The starting design was a 75-residue minibinder against SigW, an RNA polymerase sigma factor from Bacillota. All structures and outcomes here were computed, and none was measured in an experiment.

Target sequence: MNEERIVCELKAGNYTVFKEIVDLFKNRVFGMAYKFTNSYEEAQDLSQEIFLKIYKEIGSFRFESKLSTWIYRISINTCLDWKRKNSKIKILSTSIINDDDETVELDIKDDKPLPDEVFIQSESQREVHELVYGLPDKYKTVIIMYHFNNMSYQDISIALNIPERTVETRLYRARRLLKDELTKLNERGGYKWNAKKS

Starting binder: DISKEKEALLETAKEAKKALAELKKSKDPKEKKKNYKKFIKAYNDFQDSLDKFFIIALRDDDPEALELFKKIRNQ

The two are predicted to dock like this:
């Protein structure tokens, strides 16, 4: 709504408004990070990394896209970079980051641990998470951006630097992979919720 | 038939919006805690309905349902 005011104040040096960006996007950024990490602690750390990058780069935002598109681009690329790094060098760097740095205090000192409690409450939520988590990264990315974060084909095309036709094709293939995985789960489990419909 | 899940989704979305509005109006710390718990429960119900609806929309390959999921999730 007032994205232009917030960005203009940030460019003018009023960084206290950055909390408004964090509050607006915190849950979506965390949800995205969790779909890559499959760990609440790592998703929290990754979310903090994402917002630090947004904070550092927001001064160069030029309104050539929606603020949300720009934020999600930074978020998804950070998640993909995290995935690359953590396929090689997991764990050890956690102890180094343990606040020896006294870095930025504008971190999200939110006293409400909302996202973690929200994401673990039901079997259907866990099932959807596991389905999306299991997708290859290029398909996972477009599912998250389109279906979960409501980005248009054009927004995704800009954020990922791929043609809109490629976005459409990846979404189609991603949905087919999800449907196939649902079919396999139903054949193995015979779930009660699967009983009746159509 | 996804009609039942669509109605449940719309109802939980409405209840989550109402709970959030009540939380935003709360000034007393005790009332805030109570309304926060109400909102968390309503939000969890809404998320559960969203995920059930998404699963059915995928299974049925229903483009209208997939678009509705996208729209409602981002209200």
């Amino acid at each position: 709504m007032n994205e232009e005011r917030i960005v203009c104040e940030l460019k003018a040096g009023n960084y206290t408004v950055f909390k408004e960006i964090v509050d607006l996007f915190k849950n979506r950024v965390f949800g995205m990070a969790y779909k890559f990490t499959n760990s609440y602690e790592e998703a929290q750390d990754l979310s903090q990394e994402i917002f630090l990058k947004i904070y550092k780069e927001i001064g160069s935002f030029r309104f050539e896209s929606k603020l949300s598109t720009w934020i999600y681009r930074i978020s998804i690329n950070t998640c993909l970079d995290w995935k690359r790094k953590n396929s090689k060098i997991k764990i050890l760097s956690t102890s180094i980051i343990n606040d020896d740095d006294e870095t930025v205090e504008l971190d999200i000192k939110d006293d409400k641990p909302l996202p973690d409690e929200v994401f673990i409450q039901s079997e259907s939520q866990r099932e959807v998470h596991e389905l999306v988590y299991g997708l290859p990264d290029k398909y996972k990315t477009v599912i998250i951006m389109y279906h979960f974060n409501n980005m248009s084909y054009q927004d995704i095309s800009i954020a990922l630097n791929i043609p809109e036709r490629t976005v459409e094709t990846r979404l189609y293939r991603a949905r087919r992979l999800l449907k196939d995985e649902l079919t396999k789960l139903n054949e193995r489990g015979g779930y009660k919720w699967n009983a009746k419909k159509s | 038939d996804i009609s039942k899940e669509k109605e449940a989704l719309l109802e939980t979305a409405k209840e989550a919006k109402k709970a959030l509005a009540e939380l935003k109006k709360s000034k007393d710390p005790k009332e805030k805690k109570k309304n926060y718990k109400k909102f968390i429960k309503a939000y969890n119900d809404f998320q559960d309905s969203l995920d059930k609806f998404f699963i059915i929309a995928l299974r049925d390959d229903d483009p209208e349902a997939l678009e509705l999921f996208k729209k409602i999730r981002n209200q």

The binder met the target through its second and third helices. On helix 2, D48 hydrogen-bonded to the target's S122 and S124, while F54, I55 and L58 covered a largely nonpolar patch including V128, F148, L178 and L182. Helix 3 lay along the target's Y146 to N150 and reached its R28 and K35. Throughout, residues numbered above 75 belong to the target, as do R28 and K35.

N44->Q + Q47->N + K70->R — predicted call: better. On helix 3, K70 had rested against Y146 and N150. Arginine kept that footing, reached H147, and hydrogen-bonded to N150 and the Y146 backbone, as its branched, donor-rich tip allows. On helix 2, position 44 lost its contacts with V118 and Q125, and position 47 remained marginal. Arginine was the plausible contributor, though it was not tested alone. All three edits were carried forward.

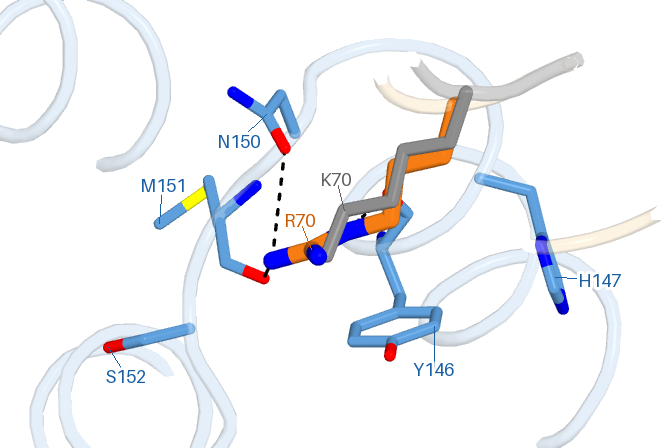
K70->R beside the target's Y146, H147 and N150, with the old side chain gray, the new one orange and target residues blue. Each close-up shows one of several predicted models, with close polar atoms joined by dashes; only those that persist from model to model count as bonds in the text.

Binding was evaluated for I40->V, which was predicted to neither help nor hurt. This helix 2 isoleucine had only grazed V118, and the shorter valine made no lasting contact, so there was apparently little to lose. The running best kept I40.

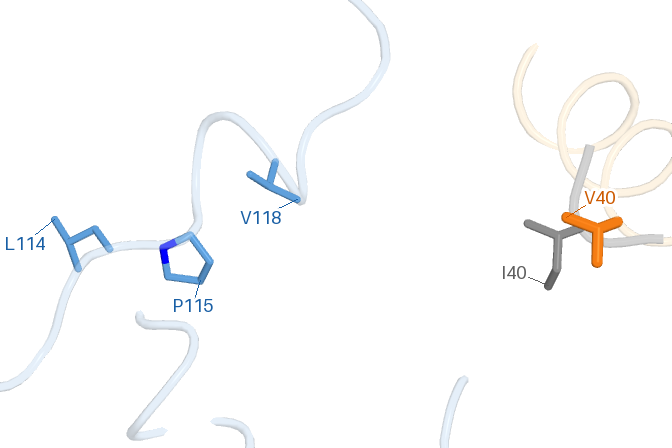
I40->V with the target's L114, P115 and V118.

Model output for Q44->H + K52->Q + R73->W: essentially unaltered binding. Position 44 stayed clear of the target, and Q52 traded a glancing contact with S124 for one with W193. Tryptophan removed the positive charge that R73 had held near the target's R28 and K35, kept the hydrogen bond to the F148 backbone, and reached E123 and R126. The binder also shifted, and D48 and D51 lost contacts. Gains and losses may have cancelled, and none of the edits was kept.

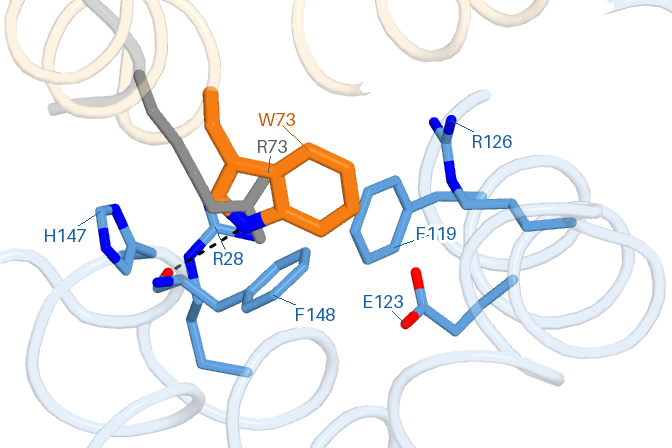
R73->W among the target's R28, E123, R126 and F148.

F54->L — predicted call: far worse. The helix 2 phenylalanine had sat against V128 and F148, and with leucine the binder could not be placed reliably. Being nonpolar was evidently not enough, which suggests that this site needs the ring's size or flat shape. F54 stayed.

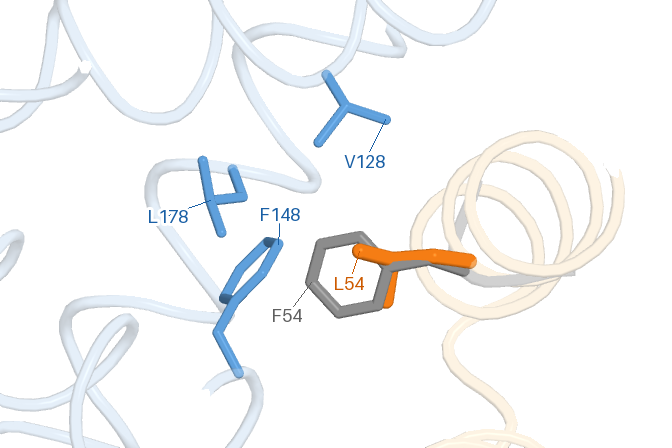
F54->L with the target's V128, F148 and L178.

Binding was evaluated for L66->F, which helped in the prediction. Leucine on helix 3 had touched only H147, whereas phenylalanine also reached R175. An aromatic face can lie well against both histidine and arginine, and it probably filled space that leucine left open. F66 joined the running best.

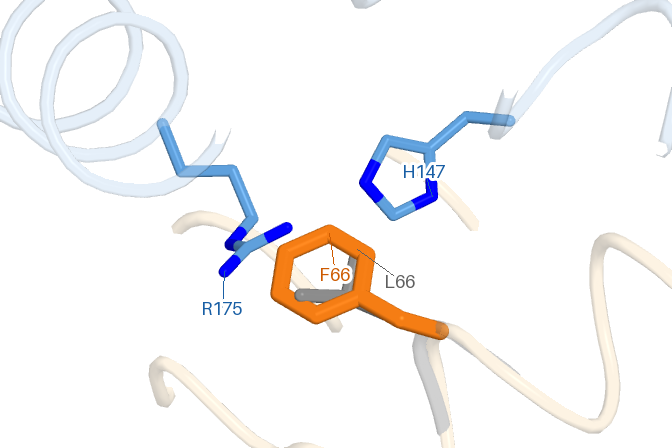
L66->F beside the target's H147 and R175.

Model output for Y43->K + I55->L: improved binding. Neither residue at position 43 made a stable contact with the target. L55, also on helix 2, retained isoleucine's contacts with E127, V128 and L182 and added S124. Leucine branches farther from the backbone and generally suits a helix better, but the pair was not separated, so neither edit can claim the gain. Both were carried forward.

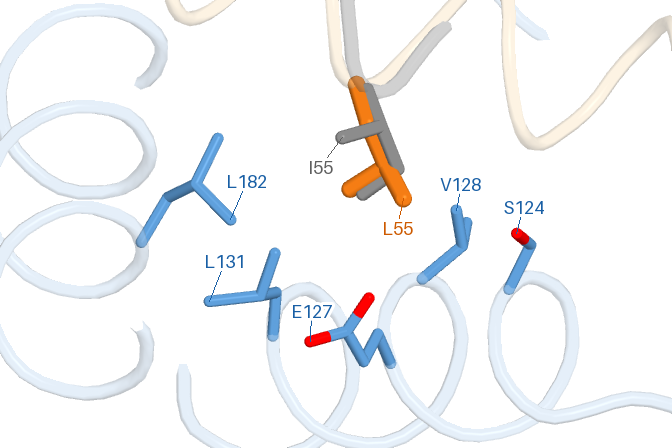
I55->L among the target's S124, E127, V128, L131 and L182.

D48->K — predicted call: no difference. Aspartate's hydrogen bond to S122 gave way to lysine lying along Q121 and S122. Even a charge reversal was tolerated, perhaps because one modest contact replaced another. The running best retained D48.

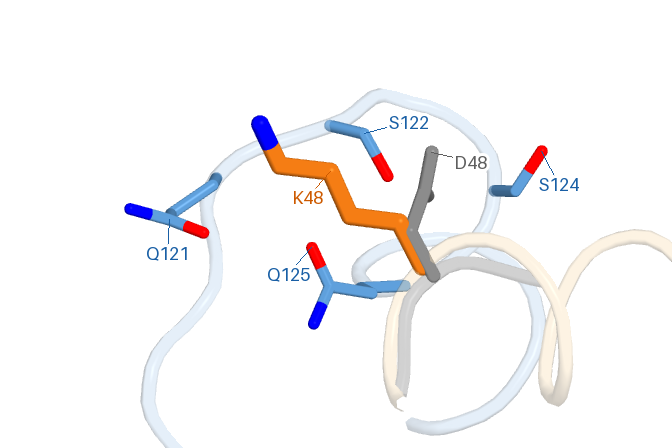
D48->K beside the target's Q121, S122, S124 and Q125.

Binding was evaluated for Q44->L, which neither helped nor hurt in the model. Glutamine, by now hydrogen-bonded to Q121, was exchanged for a nonpolar contact with I120. The trade appeared even, and Q44 remained.

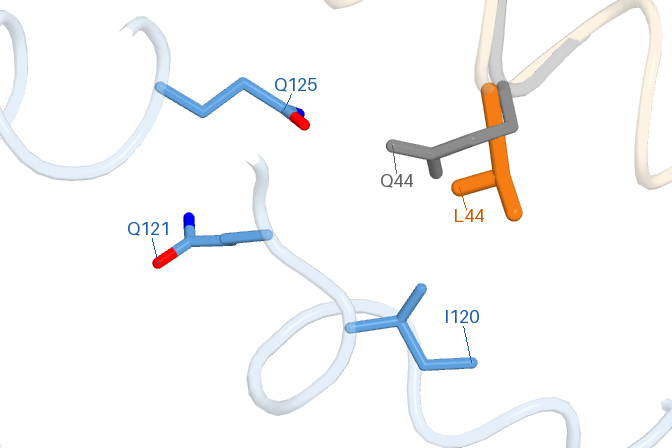
Q44->L near the target's I120, Q121 and Q125.

Model output for D51->A: improved binding. This helix 2 aspartate had pressed against S124, Q125 and V128 without hydrogen-bonding to them. Alanine still touched S124 and Q125. Shielding a carboxylate from water without giving it a partner is costly, so the gain may have come from removing that cost, helped by alanine's preference for helices. A51 entered the running best.

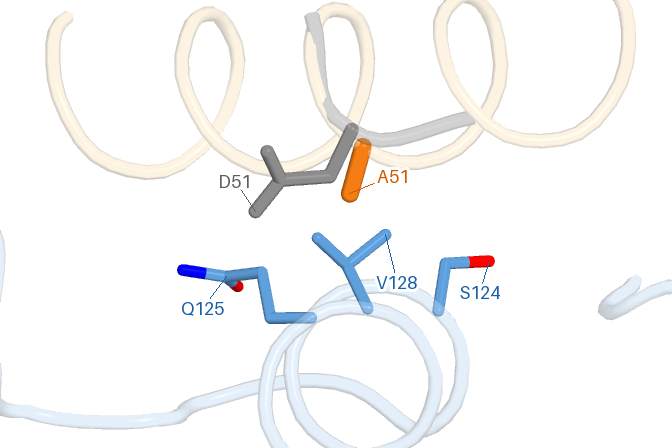
D51->A against the target's S124, Q125 and V128.

R73->V — predicted call: worse. Valine removed the like-charge pairing with the target's R28 and K35 and still touched F148, but position 73 lost its hydrogen bonds to R28 and the F148 backbone. The binder shifted, and the bonds from E67 to Y146 and from N74 to R28 also broke. Tryptophan had preserved the F148 bond, so a long side chain with a donor seemed to matter more here than relief from repulsion. R73 was retained.

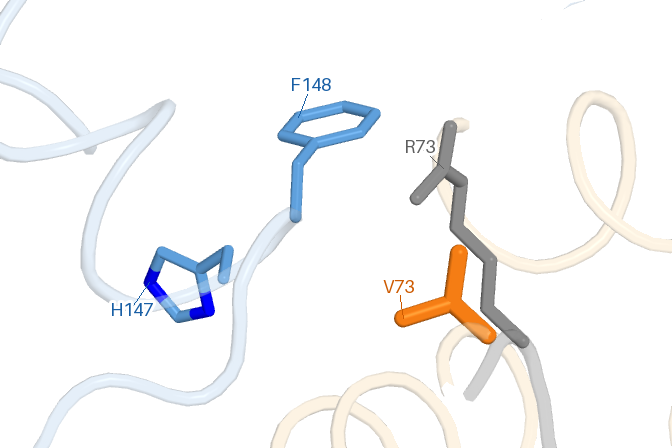
R73->V with the target's H147 and F148, the old binder overlaid on the new pose.

Binding was evaluated for L58->I, which left the prediction about level. Isoleucine extended this helix 2 position's contact from L178 to K179 and L182. Meanwhile F54 lost touch with H147, and the R59 backbone lost its hydrogen bond to K179. The local gain was possibly offset by its neighbours' losses, and L58 stayed.

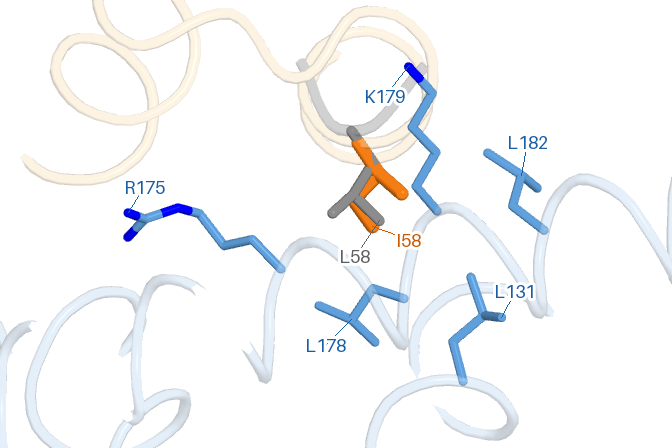
L58->I among the target's R175, L178, K179 and L182.

Model output for D48->K + Q75->L: unaltered binding. Lysine again replaced the S122 hydrogen bond with contacts along Q121 and S122. At the binder's C-terminus, neither glutamine nor leucine engaged the target consistently. Neither edit was adopted.

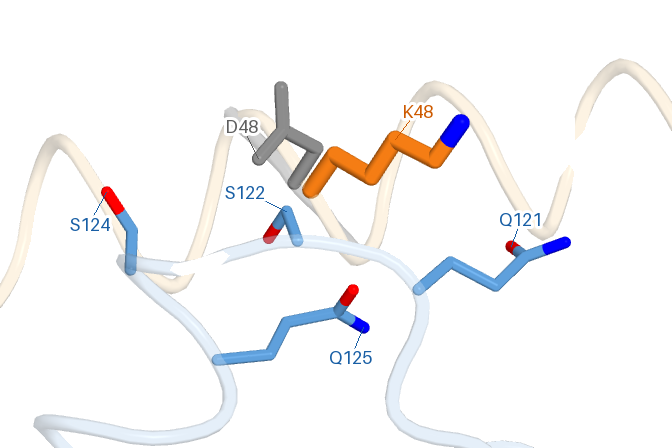
D48->K with the target's Q121, S122, S124 and Q125.

K52->W + F54->M + R70->V — predicted call: far worse. No dependable pose emerged, so the new contacts could not be read. K52 had only brushed S124, but F54 had nestled among V128, H147, F148 and L178, and R70 had hydrogen-bonded to N150 and the backbones of Y146 and M151. Losing the ring had been enough to cause a large drop earlier, although blame could not be divided here. The running best was unchanged.

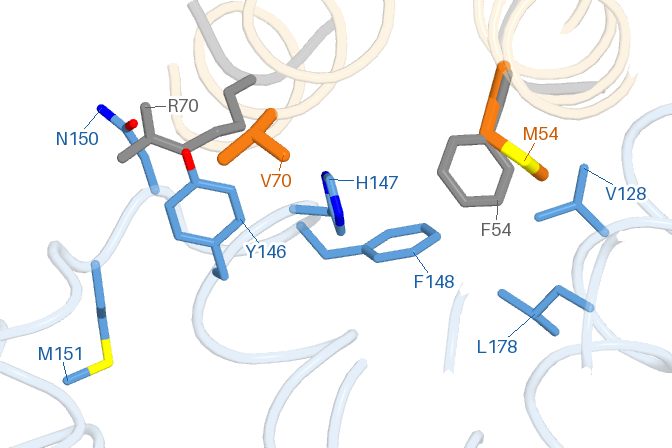
R70->V and F54->M with the target's V128, Y146, F148, N150 and L178, the variant overlaid on the earlier design's pose.

Binding was evaluated for D48->K, which was again predicted to neither help nor hurt. The same exchange occurred at Q121 and S122, and the binder's N47 gained a hydrogen bond to the D116 backbone without evident benefit. D48 was kept.

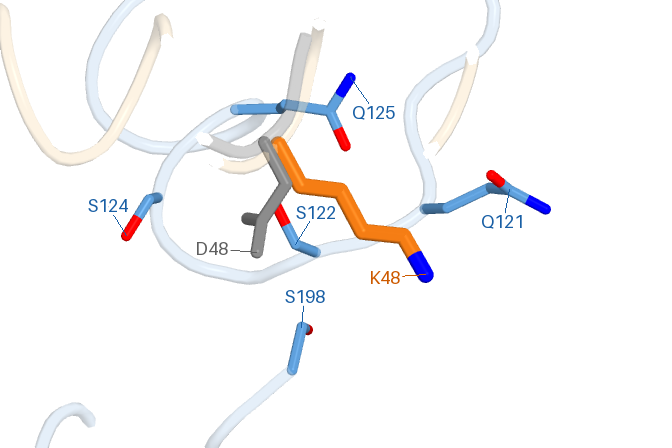
D48->K near the target's Q121, S122, S124 and Q125.

Model output for L55->F + R70->E: greatly impaired binding. F55 stayed against E127, V128 and L182, gaining L131 and losing S124. E70 hydrogen-bonded to H147 but gave up arginine's bonds to Y146, N150 and M151, and E67 lost its bond to Y146. A carboxylate cannot donate to backbone carbonyls, which offers a likely explanation, though the bulkier F55 may have contributed. Both edits were discarded.

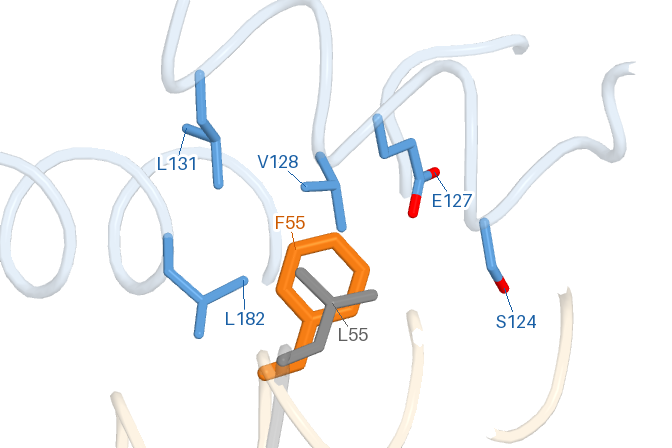
L55->F among the target's S124, E127, V128, L131 and L182.

The best design overall carried Y43->K + N44->Q + Q47->N + D51->A + I55->L + L66->F + K70->R. It was predicted to bind far better than the start, with a confidently modelled interface.

Final binder: DISKEKEALLETAKEAKKALAELKKSKDPKEKKKNYKKFIKAKQDFNDSLAKFFLIALRDDDPEAFELFRKIRNQ

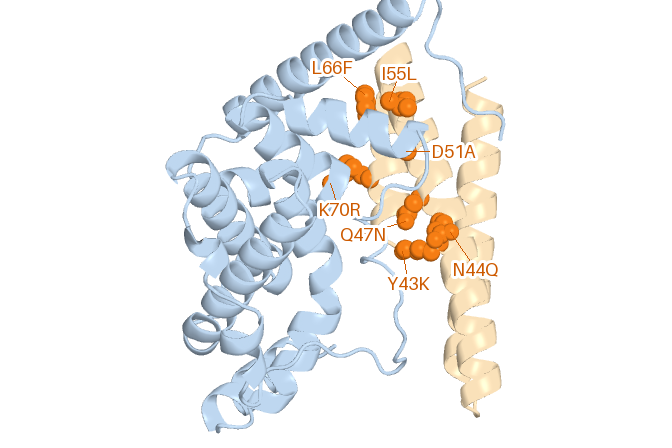
The final complex, with the target pale blue, the binder pale orange and side chains differing from the start as orange spheres.

For this target, the predictions favored a nonpolar core flanked by hydrogen-bond donors. On the binder, they called for phenylalanine at 54 against V128 and F148, another at 66 against H147 and R175, and aliphatic side chains at 55 and 58 toward L182 and L178. Small, uncharged alanine was preferred to aspartate at 51. Arginine at 70 and a long donor at 73 appeared to secure helix 3 along the target's Y146 to M151. Positions 40, 44, 48 and 75 tolerated the substitutions tried without gain. The models argued against removing the ring at 54 or shortening 73 to valine and, less certainly because other edits came with them, against valine or glutamate at 70.